# A minibinder at the surface of NrdH-redoxin

The target is NrdH-redoxin from Alphaproteobacteria.

Target sequence: MSARAVDFQSINVAADPDGLAQLQKLGVRTVPVVARGERYVMGLSLRDVGEFLGLDDQGPGMLPPAQLVQRLDRVLNAAQRYLRQLPDDLMTAELPGRARSYRDLTYHIFQIARAFLGVASGEELTYQKLGEQPGDDLVTFADIADDGDATRRDILAWWAEQGADRDFDATVATYYGPQSLHETLERTTWHTAQHVRQMLMILDGLDIVPDGGAIGERELAGLPLPKEVWDG

Starting binder: MSERIIELLKGPGYKLLKSLYNRYIKGLEEYIKKKKADAVVIEESFEYYLESAFAEVDPDNVSAIVDVFEDLIDDLQRDI

Modelled complex:
């Protein structure tokens, strides 16, 4: 009865032994978690939390899978064009204010798409898969771009051979909770697009005109992108 | 707290990552409160989250941790 009058409760597991007992009862190994009785959702997706709570402000729906693949293809193609424009003496340089090299950022752009192919084949999306680093043989941005083009071709091949007929409502296990395949494709697409927006800022800072033009409305419309290109 | 996490806490970018995580937790709580939903948020410190979330990742590879964590922070910044 009292729970009906409470807007919400926040329980810090370290400070509240009842919180730890609730996690153990739910069988959940990580936090944050949003719970209502014995039901729960991982708290790392506001869309999932809103759906779980039955809120009426979920925003616009996701683009259909075919459109998402088209957008992902366009964004990955732009990424490989922009990569080839970067001077190779930046490969090991760190981005300003980040603990991340240009090499690591540019490789990660394509690793997001590779991780999706693993998910599409039935693998779990793990921290390790998203955080895989380039091999020592990738010594230029062109090397990374060539590797990324192979990944882009694999995405298109997957779509042609299987993807159009997949059940995109099927559940995928991820490090931030269960997701539909549709949701993982959407996140793959907008996350890749976000990093390509960051590449455009890098090119602009170097006075380099983006090859084939900057990505724009054709690539970005309908994606749930962050307002800021960087976090501040 | 593991020695892996202690070393990460001494590295560059720690304060930024912790700030973004805390902003996410606060944002989640504010979202639920603003919508007047009857729910319980079970949460923990950034250090606990980092240790539990990265148990399978080599924390000496800071770039891998940054990659995954920035993907999570980008999710926080989505315009919903």
């Amino acid at each position: 009865m009292s729970a009906r009058a409470v807007d919400f409760q926040s329980i810090n597991v370290a400070a509240d032994p009842d919180g730890l007992a609730q996690l153990q009862k739910l069988g959940v190994r990580t936090v944050p978690v949003v719970a209502r009785g014995e039901r729960y959702v991982m708290g790392l997706s506001l869309r999932d939390v809103g759906e779980f709570l039955g809120l009426d402000d979920q925003g616009p729906g996701m683009l259909p899978p075919a459109q998402l693949v088209q957008r992902l293809d366009r964004v990955l193609n732009a990424a490989q064009r922009y990569l080839r424009q970067l001077p190779d003496d930046l490969m090991t340089a760190e981005l300003p204010g980040r603990a991340r090299s240009y090499r690591d950022l540019t490789y990660h752009i394509f690793q997001i798409a590779r991780a999706f192919l693993g998910v599409a084949s039935g693998e779990e999306l793990t921290y390790q898969k998203l955080g895989e680093q380039p091999g020592d043989d990738l010594v230029t941005f062109a090397d990374i771009a060539d590797d990324g083009d192979a990944t882009r071709r694999d995405i298109l091949a997957w779509w042609a051979e299987q993807g159009a007929d997949r059940d995109f409502d099927a559940t995928v296990a991820t490090y931030y909770g269960p997701q539909s395949l549709h949701e993982t494709l959407e996140r793959t697409t907008w996350h890749t697009a976000q990093h390509v927006r960051q590449m455009l800022m890098i090119l602009d800072g170097l006075d380099i005109v983006p090859d084939g033009g900057a990505i724009g409305e054709r690539e970005l419309a309908g994606l749930p992108l962050p307002k800021e290109v960087w976090d501040g | 707290m593991s020695e892996r996490i202690i070393e990460l806490l001494k590295g560059p970018g720690y304060k930024l990552l912790k700030s973004l995580y805390n902003r996410y937790i606060k944002g989640l709580e504010e979202y639920i409160k603003k919508k007047k939903a009857d729910a319980v948020v079970i949460e923990e410190s950034f250090e606990y989250y980092l240790e539990s979330a990265f148990a399978e990742v080599d924390p000496d590879n800071v770039s891998a941790i940054v990659d995954v964590f920035e993907d999570l922070i980008d999710d926080l910044q989505r315009d919903i």

All structures and binding outcomes here are computed predictions, not measurements.

## The binder's strand

Round 1 tests Glu43→Leu in the binder's strand. This variant is predicted to bind far worse, so the starting binder remains the parent sequence. Glu43 pairs its backbone with target Ile11 and Val13 and rests against Asn12. With leucine, the binder cannot be placed reliably, leaving no new contacts to explain the loss.

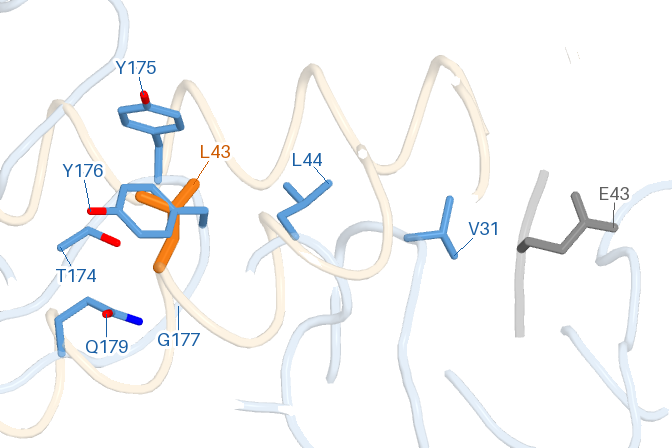
Glu43→Leu overlaid on the parent's pose, with the old side chain gray, the new one orange, and target residues including Val31, Leu44 and Tyr175 blue. The close-ups each come from a single predicted structure, whose polar contacts are dashed; the discussion ignores those that don't recur across predictions.

Round 2 mutates the neighbor, Ile42→Phe. The predicted effect is much stronger binding, and the variant becomes the parent sequence. Isoleucine touches target Gln22 and Leu23. Phenylalanine keeps both, along with the backbone pairing to target Val33, and also packs against Ile11, Val13, Gly19, Val33 and Ala35. The larger ring probably fills a mostly hydrophobic pocket that isoleucine only partly occupies.

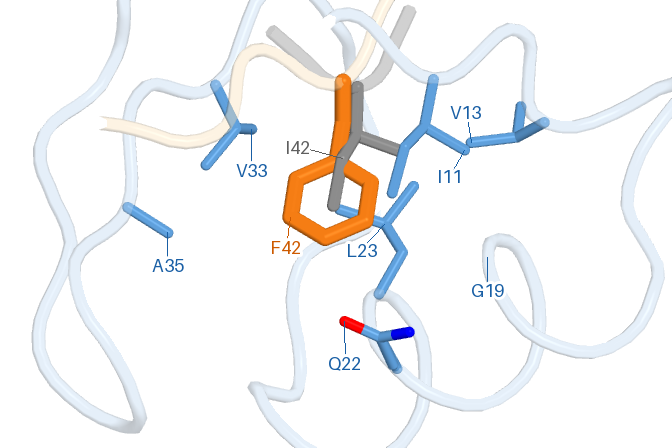
Ile42→Phe among target Ile11, Val13, Gly19, Gln22, Leu23, Val33 and Ala35.

Round 3 makes Glu44→Gln, just past the strand. Modelled target engagement is comparable to the parent's, and the mutation is not kept. Both side chains lie against target Val13 and Ala14. Glutamine gives up the charge and a hydrogen bond to the Ala14 backbone, suggesting that neither matters much.

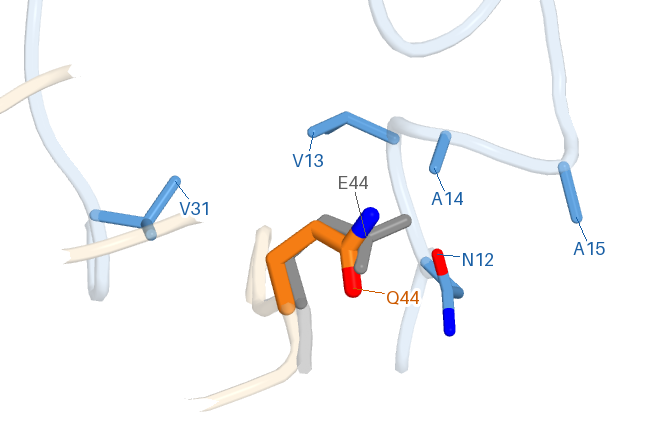
Glu44→Gln near target Asn12, Val13 and Ala14.

## Around helices 2 and 3

Round 4 brings the loop mutation Glu56→Met. With it, the binder is expected to grip the target less well, so Glu56 stays. Packing against target Tyr127 gives way to a hydrogen bond from the binder's backbone to Gln128. Methionine's nonpolar side chain finds no packing partner on the target, which may contribute to the drop.

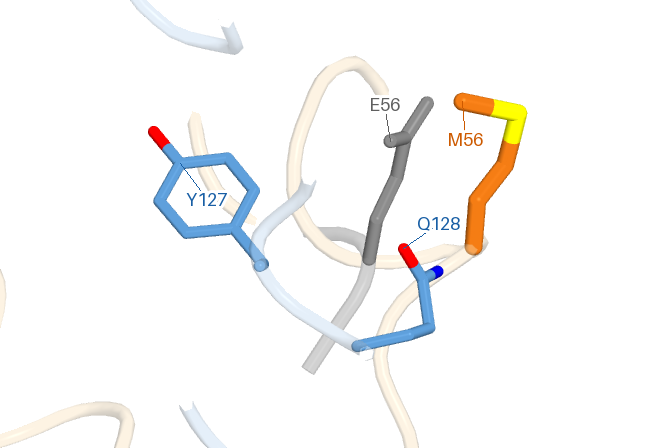
Glu56→Met beside target Tyr127 and Gln128.

In round 5, Tyr49→Leu in helix 3 is a predicted loss for binding and is dropped. Tyrosine reaches target Val31 and Leu44, whereas leucine only grazes Val31. The shorter side chain seems unable to span this nonpolar patch.

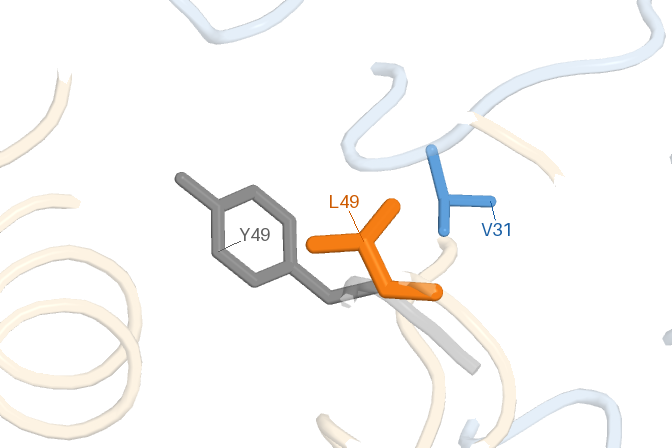
Tyr49→Leu near target Val31, with the parent overlaid on the new pose.

Round 6 combines Tyr31→Leu in helix 2, Val40→Ala and Val41→Leu in the strand, and Ile80→Val at the C-terminus. Swapped into the parent sequence, they severely impair computed binding and are discarded. In the parent, Tyr31 lies against target Leu46 and Leu55 and hydrogen-bonds to Asp57 and Gln58. Both binder valines pair with target strands, and Ile80 touches target Leu46. The variant has no dependable pose, and no single mutation can be blamed.

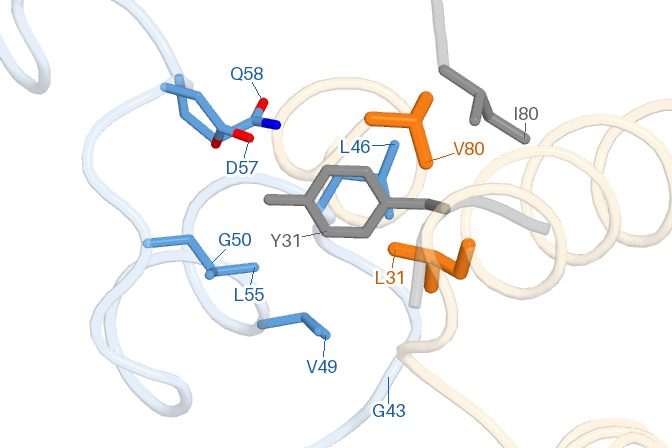
Tyr31→Leu and Ile80→Val overlaid on the parent's pose, near target Leu46, Leu55, Asp57 and Gln58.

Round 7 tests Tyr24→Arg in helix 2. The variant is predicted to bind worse and is set aside. Tyrosine covers target Gly43 and Leu44 and hydrogen-bonds to the backbone of Gly43 and Ser45. Arginine packs and bonds only at Leu44. A flat ring probably fits this target loop better than a flexible, charged chain.

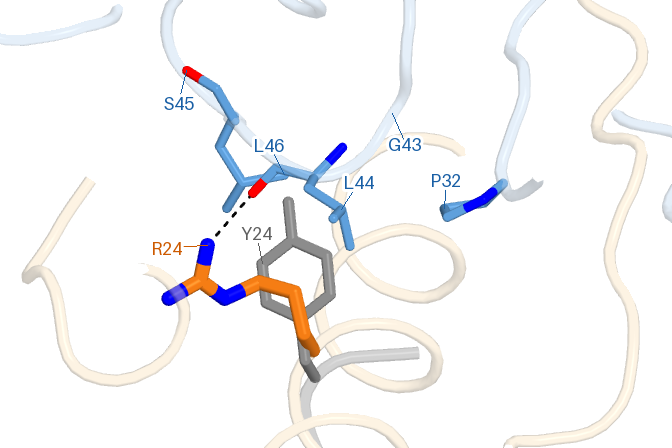
Tyr24→Arg beside target Gly43, Leu44 and Ser45.

## The strand and helix 4

Round 8 returns to the strand with Glu43→Tyr. The expected effect is stronger binding, and this becomes the parent sequence. The pose shifts: where glutamate lay beside target Asn12, tyrosine enters the pocket that held binder Phe42, pairing with target Val33 and hydrogen-bonding to Gln22. Binder Val40 now pairs with target Asp7, suggesting that the strand has slid. Given leucine's result at position 43, hydrophobicity alone is unlikely to explain the gain.

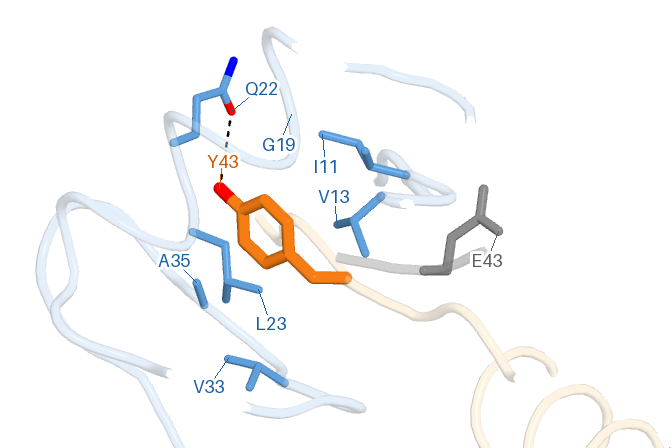
Glu43→Tyr among target Ile11, Val13, Gln22, Leu23 and Val33.

Round 9 combines Asp38→Ser before the strand, Ala53→Met in helix 3, and Asp75→Ile and Leu76→Phe in helix 4. Modelled target engagement improves, and all four enter the parent sequence. Ser38 removes a negative charge close to target Asp7 and hydrogen-bonds to that residue's backbone. Met53 uses its own backbone to bond with target Tyr127, which alanine packed against. Ile75 trades a salt bridge to target Arg187 and a hydrogen bond to His191 for contact with Leu44, while staying against Trp190. Position 76 moves from target Leu46 to Leu44.

Less repulsion and more nonpolar burial could both help, but no mutation is tested alone. The pose also shifts again, leaving binder Phe42 in the pocket and Tyr43 beside target Asn12.

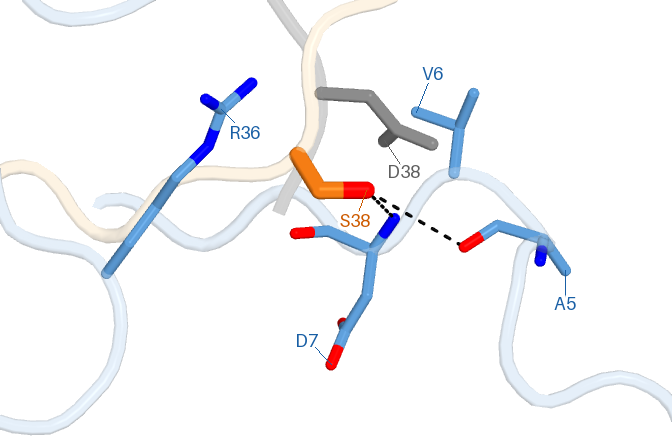
Asp38→Ser near target Ala5, Val6, Asp7 and Arg36.

Round 10 makes Gln77→Arg in helix 4. With it, the binder's predicted grip is about the same, and Gln77 stays. Arginine keeps the contact with target Pro226 and adds a salt bridge to Asp231 and a hydrogen bond to the Trp230 backbone. It also approaches target Arg98, whose like charge may cancel the benefit.

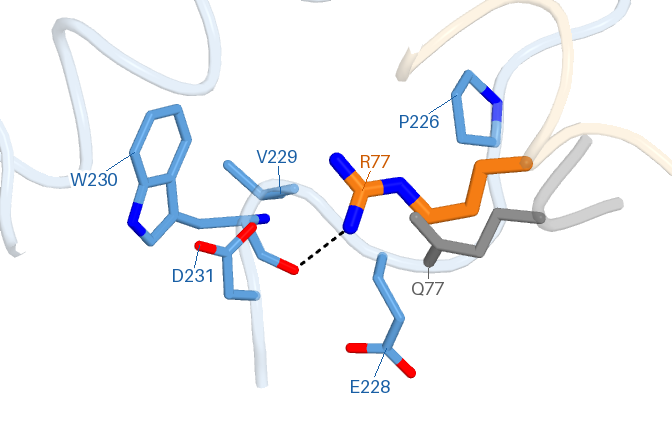
Gln77→Arg near target Pro226, Trp230 and Asp231.

In round 11, Asp74→Asn in helix 4 is computed to be binding-neutral and is not adopted. Asparagine loses contact with target Pro226 but still rests on Trp190 and hydrogen-bonds to Gln194. The charge appears dispensable here.

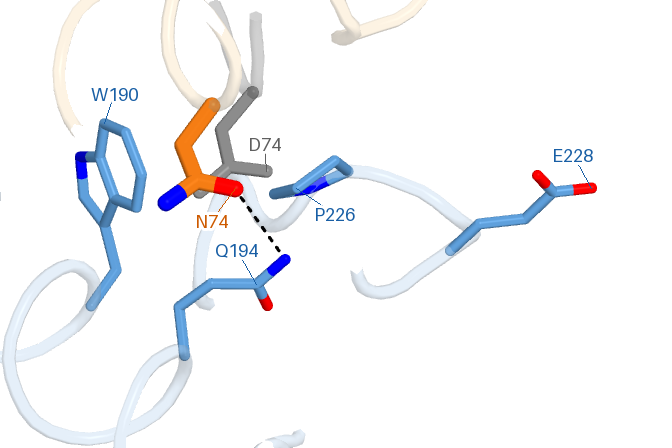
Asp74→Asn beside target Trp190, Gln194 and Pro226.

Round 12 tests Tyr43→Phe in the strand. Swapped into the parent sequence, it leaves predicted binding about unchanged, so tyrosine stays. Both residues lie along target Ser10, Ile11 and Asn12 with the same backbone pairing, suggesting that the hydroxyl adds little in this pose.

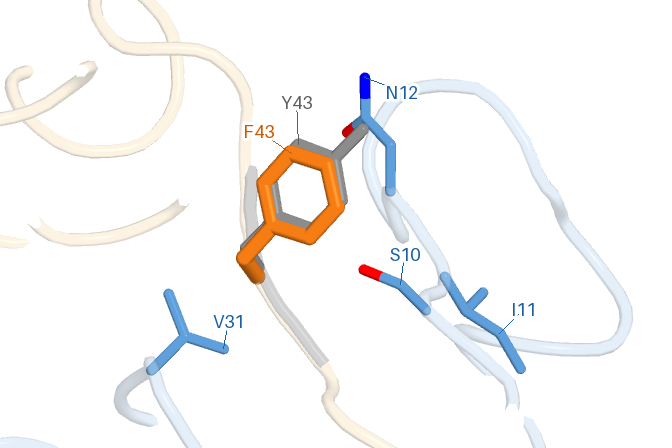
Tyr43→Phe alongside target Ser10, Ile11 and Asn12.

## Helices 2 and 4 and their surroundings

Round 13 combines Ile32→Pro in helix 2, Lys36→Ala in the following loop, Phe42→Leu in the strand and Ile73→Thr in helix 4. The variant is predicted to bind far worse and is dropped. Pro32 loses isoleucine's contacts with target Phe8, Val34, Val49 and Leu53, and proline tends to break helices. Leu42 reaches less of the pocket, Thr73 lets go of target Trp230, and Ala36 loses a glancing contact with target Val6. The pose shifts too. Lost hydrophobic packing is a plausible cause, though each mutation's share is unknown.

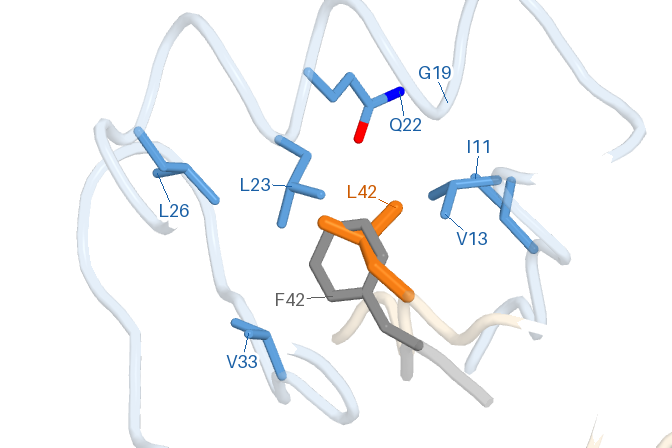
Phe42→Leu among target Ile11, Val13, Gln22, Leu23 and Val33.

Round 14 makes Ser38→Asp and Glu44→Arg on either side of the strand, Met53→Ala in helix 3 and Asp67→Glu in helix 4. The expected effect is much weaker binding, so the parent sequence stands. Glu67 keeps aspartate's links to target Arg100 and His108 but loses the hydrogen bonds to His191 and His195. Arg44 takes up the backbone pairing with target Ile11 and Val13 that binder Tyr43 made, hinting at a displaced strand. Asp38 returns an acid to the vicinity of target Asp7, and Ala53 again packs against target Tyr127. These effects cannot be separated.

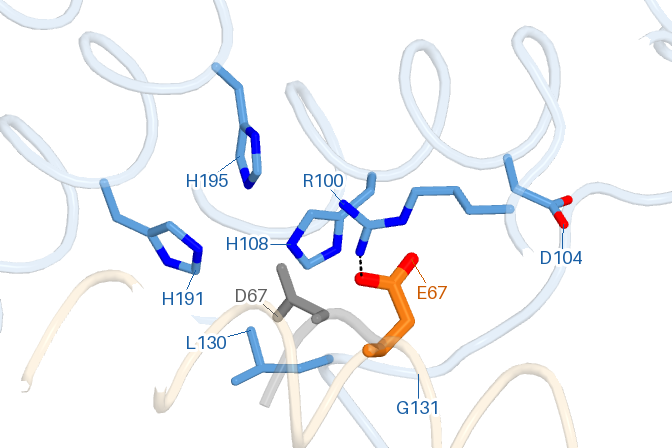
Asp67→Glu near target Arg100, His108, His191 and His195.

Round 15 combines Gly13→Glu, Leu28→Tyr and Glu29→Gln in helix 2 with Glu70→Asp in helix 4. With these, the modelled grip is far worse, and none is kept. Tyr28 leaves leucine's contact with target Val34 and reaches the backbone around Gly43. Gln29 loses target Phe8, while Asp70 keeps its salt bridges but no longer bonds to target Gln198. Glu13 gains a salt bridge to target Arg98, yet the new polar contacts apparently fail to offset the losses.

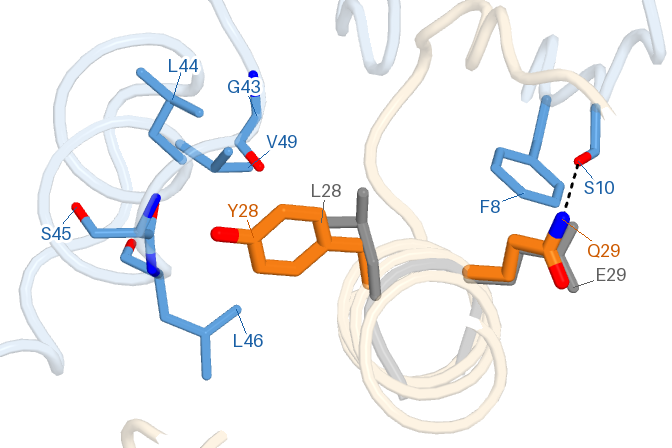
Leu28→Tyr and Glu29→Gln near target Phe8, Ser10, Gly43 and Val49.

In round 16, Val66→Asn in helix 4 is neutral for predicted binding, and valine stays. Asparagine remains against target Arg100 and exchanges contact with Arg98 for a hydrogen bond to the Ala99 backbone, seemingly an even trade.

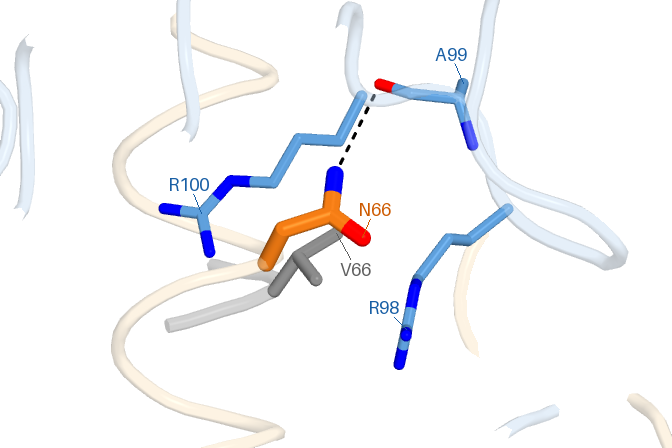
Val66→Asn beside target Arg98, Ala99 and Arg100.

## The whole interface

The best design comes from round 9 and is predicted to bind far better than the start, with a confidently modelled interface. It carries Asp38→Ser, Ile42→Phe, Glu43→Tyr, Ala53→Met, Asp75→Ile and Leu76→Phe.

Final binder: MSERIIELLKGPGYKLLKSLYNRYIKGLEEYIKKKKASAVVFYESFEYYLESMFAEVDPDNVSAIVDVFEDLIDIFQRDI

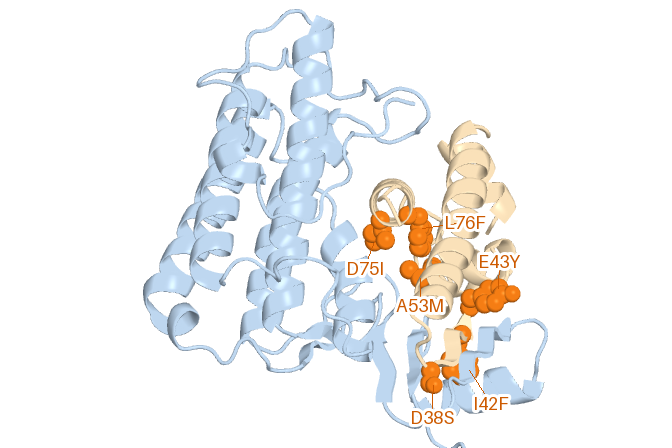
The final complex, with the target pale blue, the binder pale orange, and side chains that differ from the start as orange spheres.

The predictions favor a binder strand, residues 39 to 43, that pairs with the target's strands and puts phenylalanine at 42 into the pocket around target Ile11, Leu23 and Val33. Either tyrosine or phenylalanine suits binder position 43. Tyrosine is preferred to arginine at 24 and to leucine at 49, and glutamate to methionine at 56.

Combined mutations give less certain support to binder Leu28, Tyr31 and Ile32 against the nonpolar surface around target Val49, to an uncharged residue at 38, and to hydrophobic residues at 75 and 76. The same holds for binder Asp67 and Glu70, which face the target's arginines and nearby polar groups. Binder positions 44, 66, 74 and 77 tolerate the single mutations tried, without predicted gain.

The predictions argue against leucine at 43, smaller side chains at 42 and, more tentatively, proline in helix 2 or like charges near target Asp7 and Arg98. They favor preserving strand pairing and nonpolar packing over simply adding polar contacts.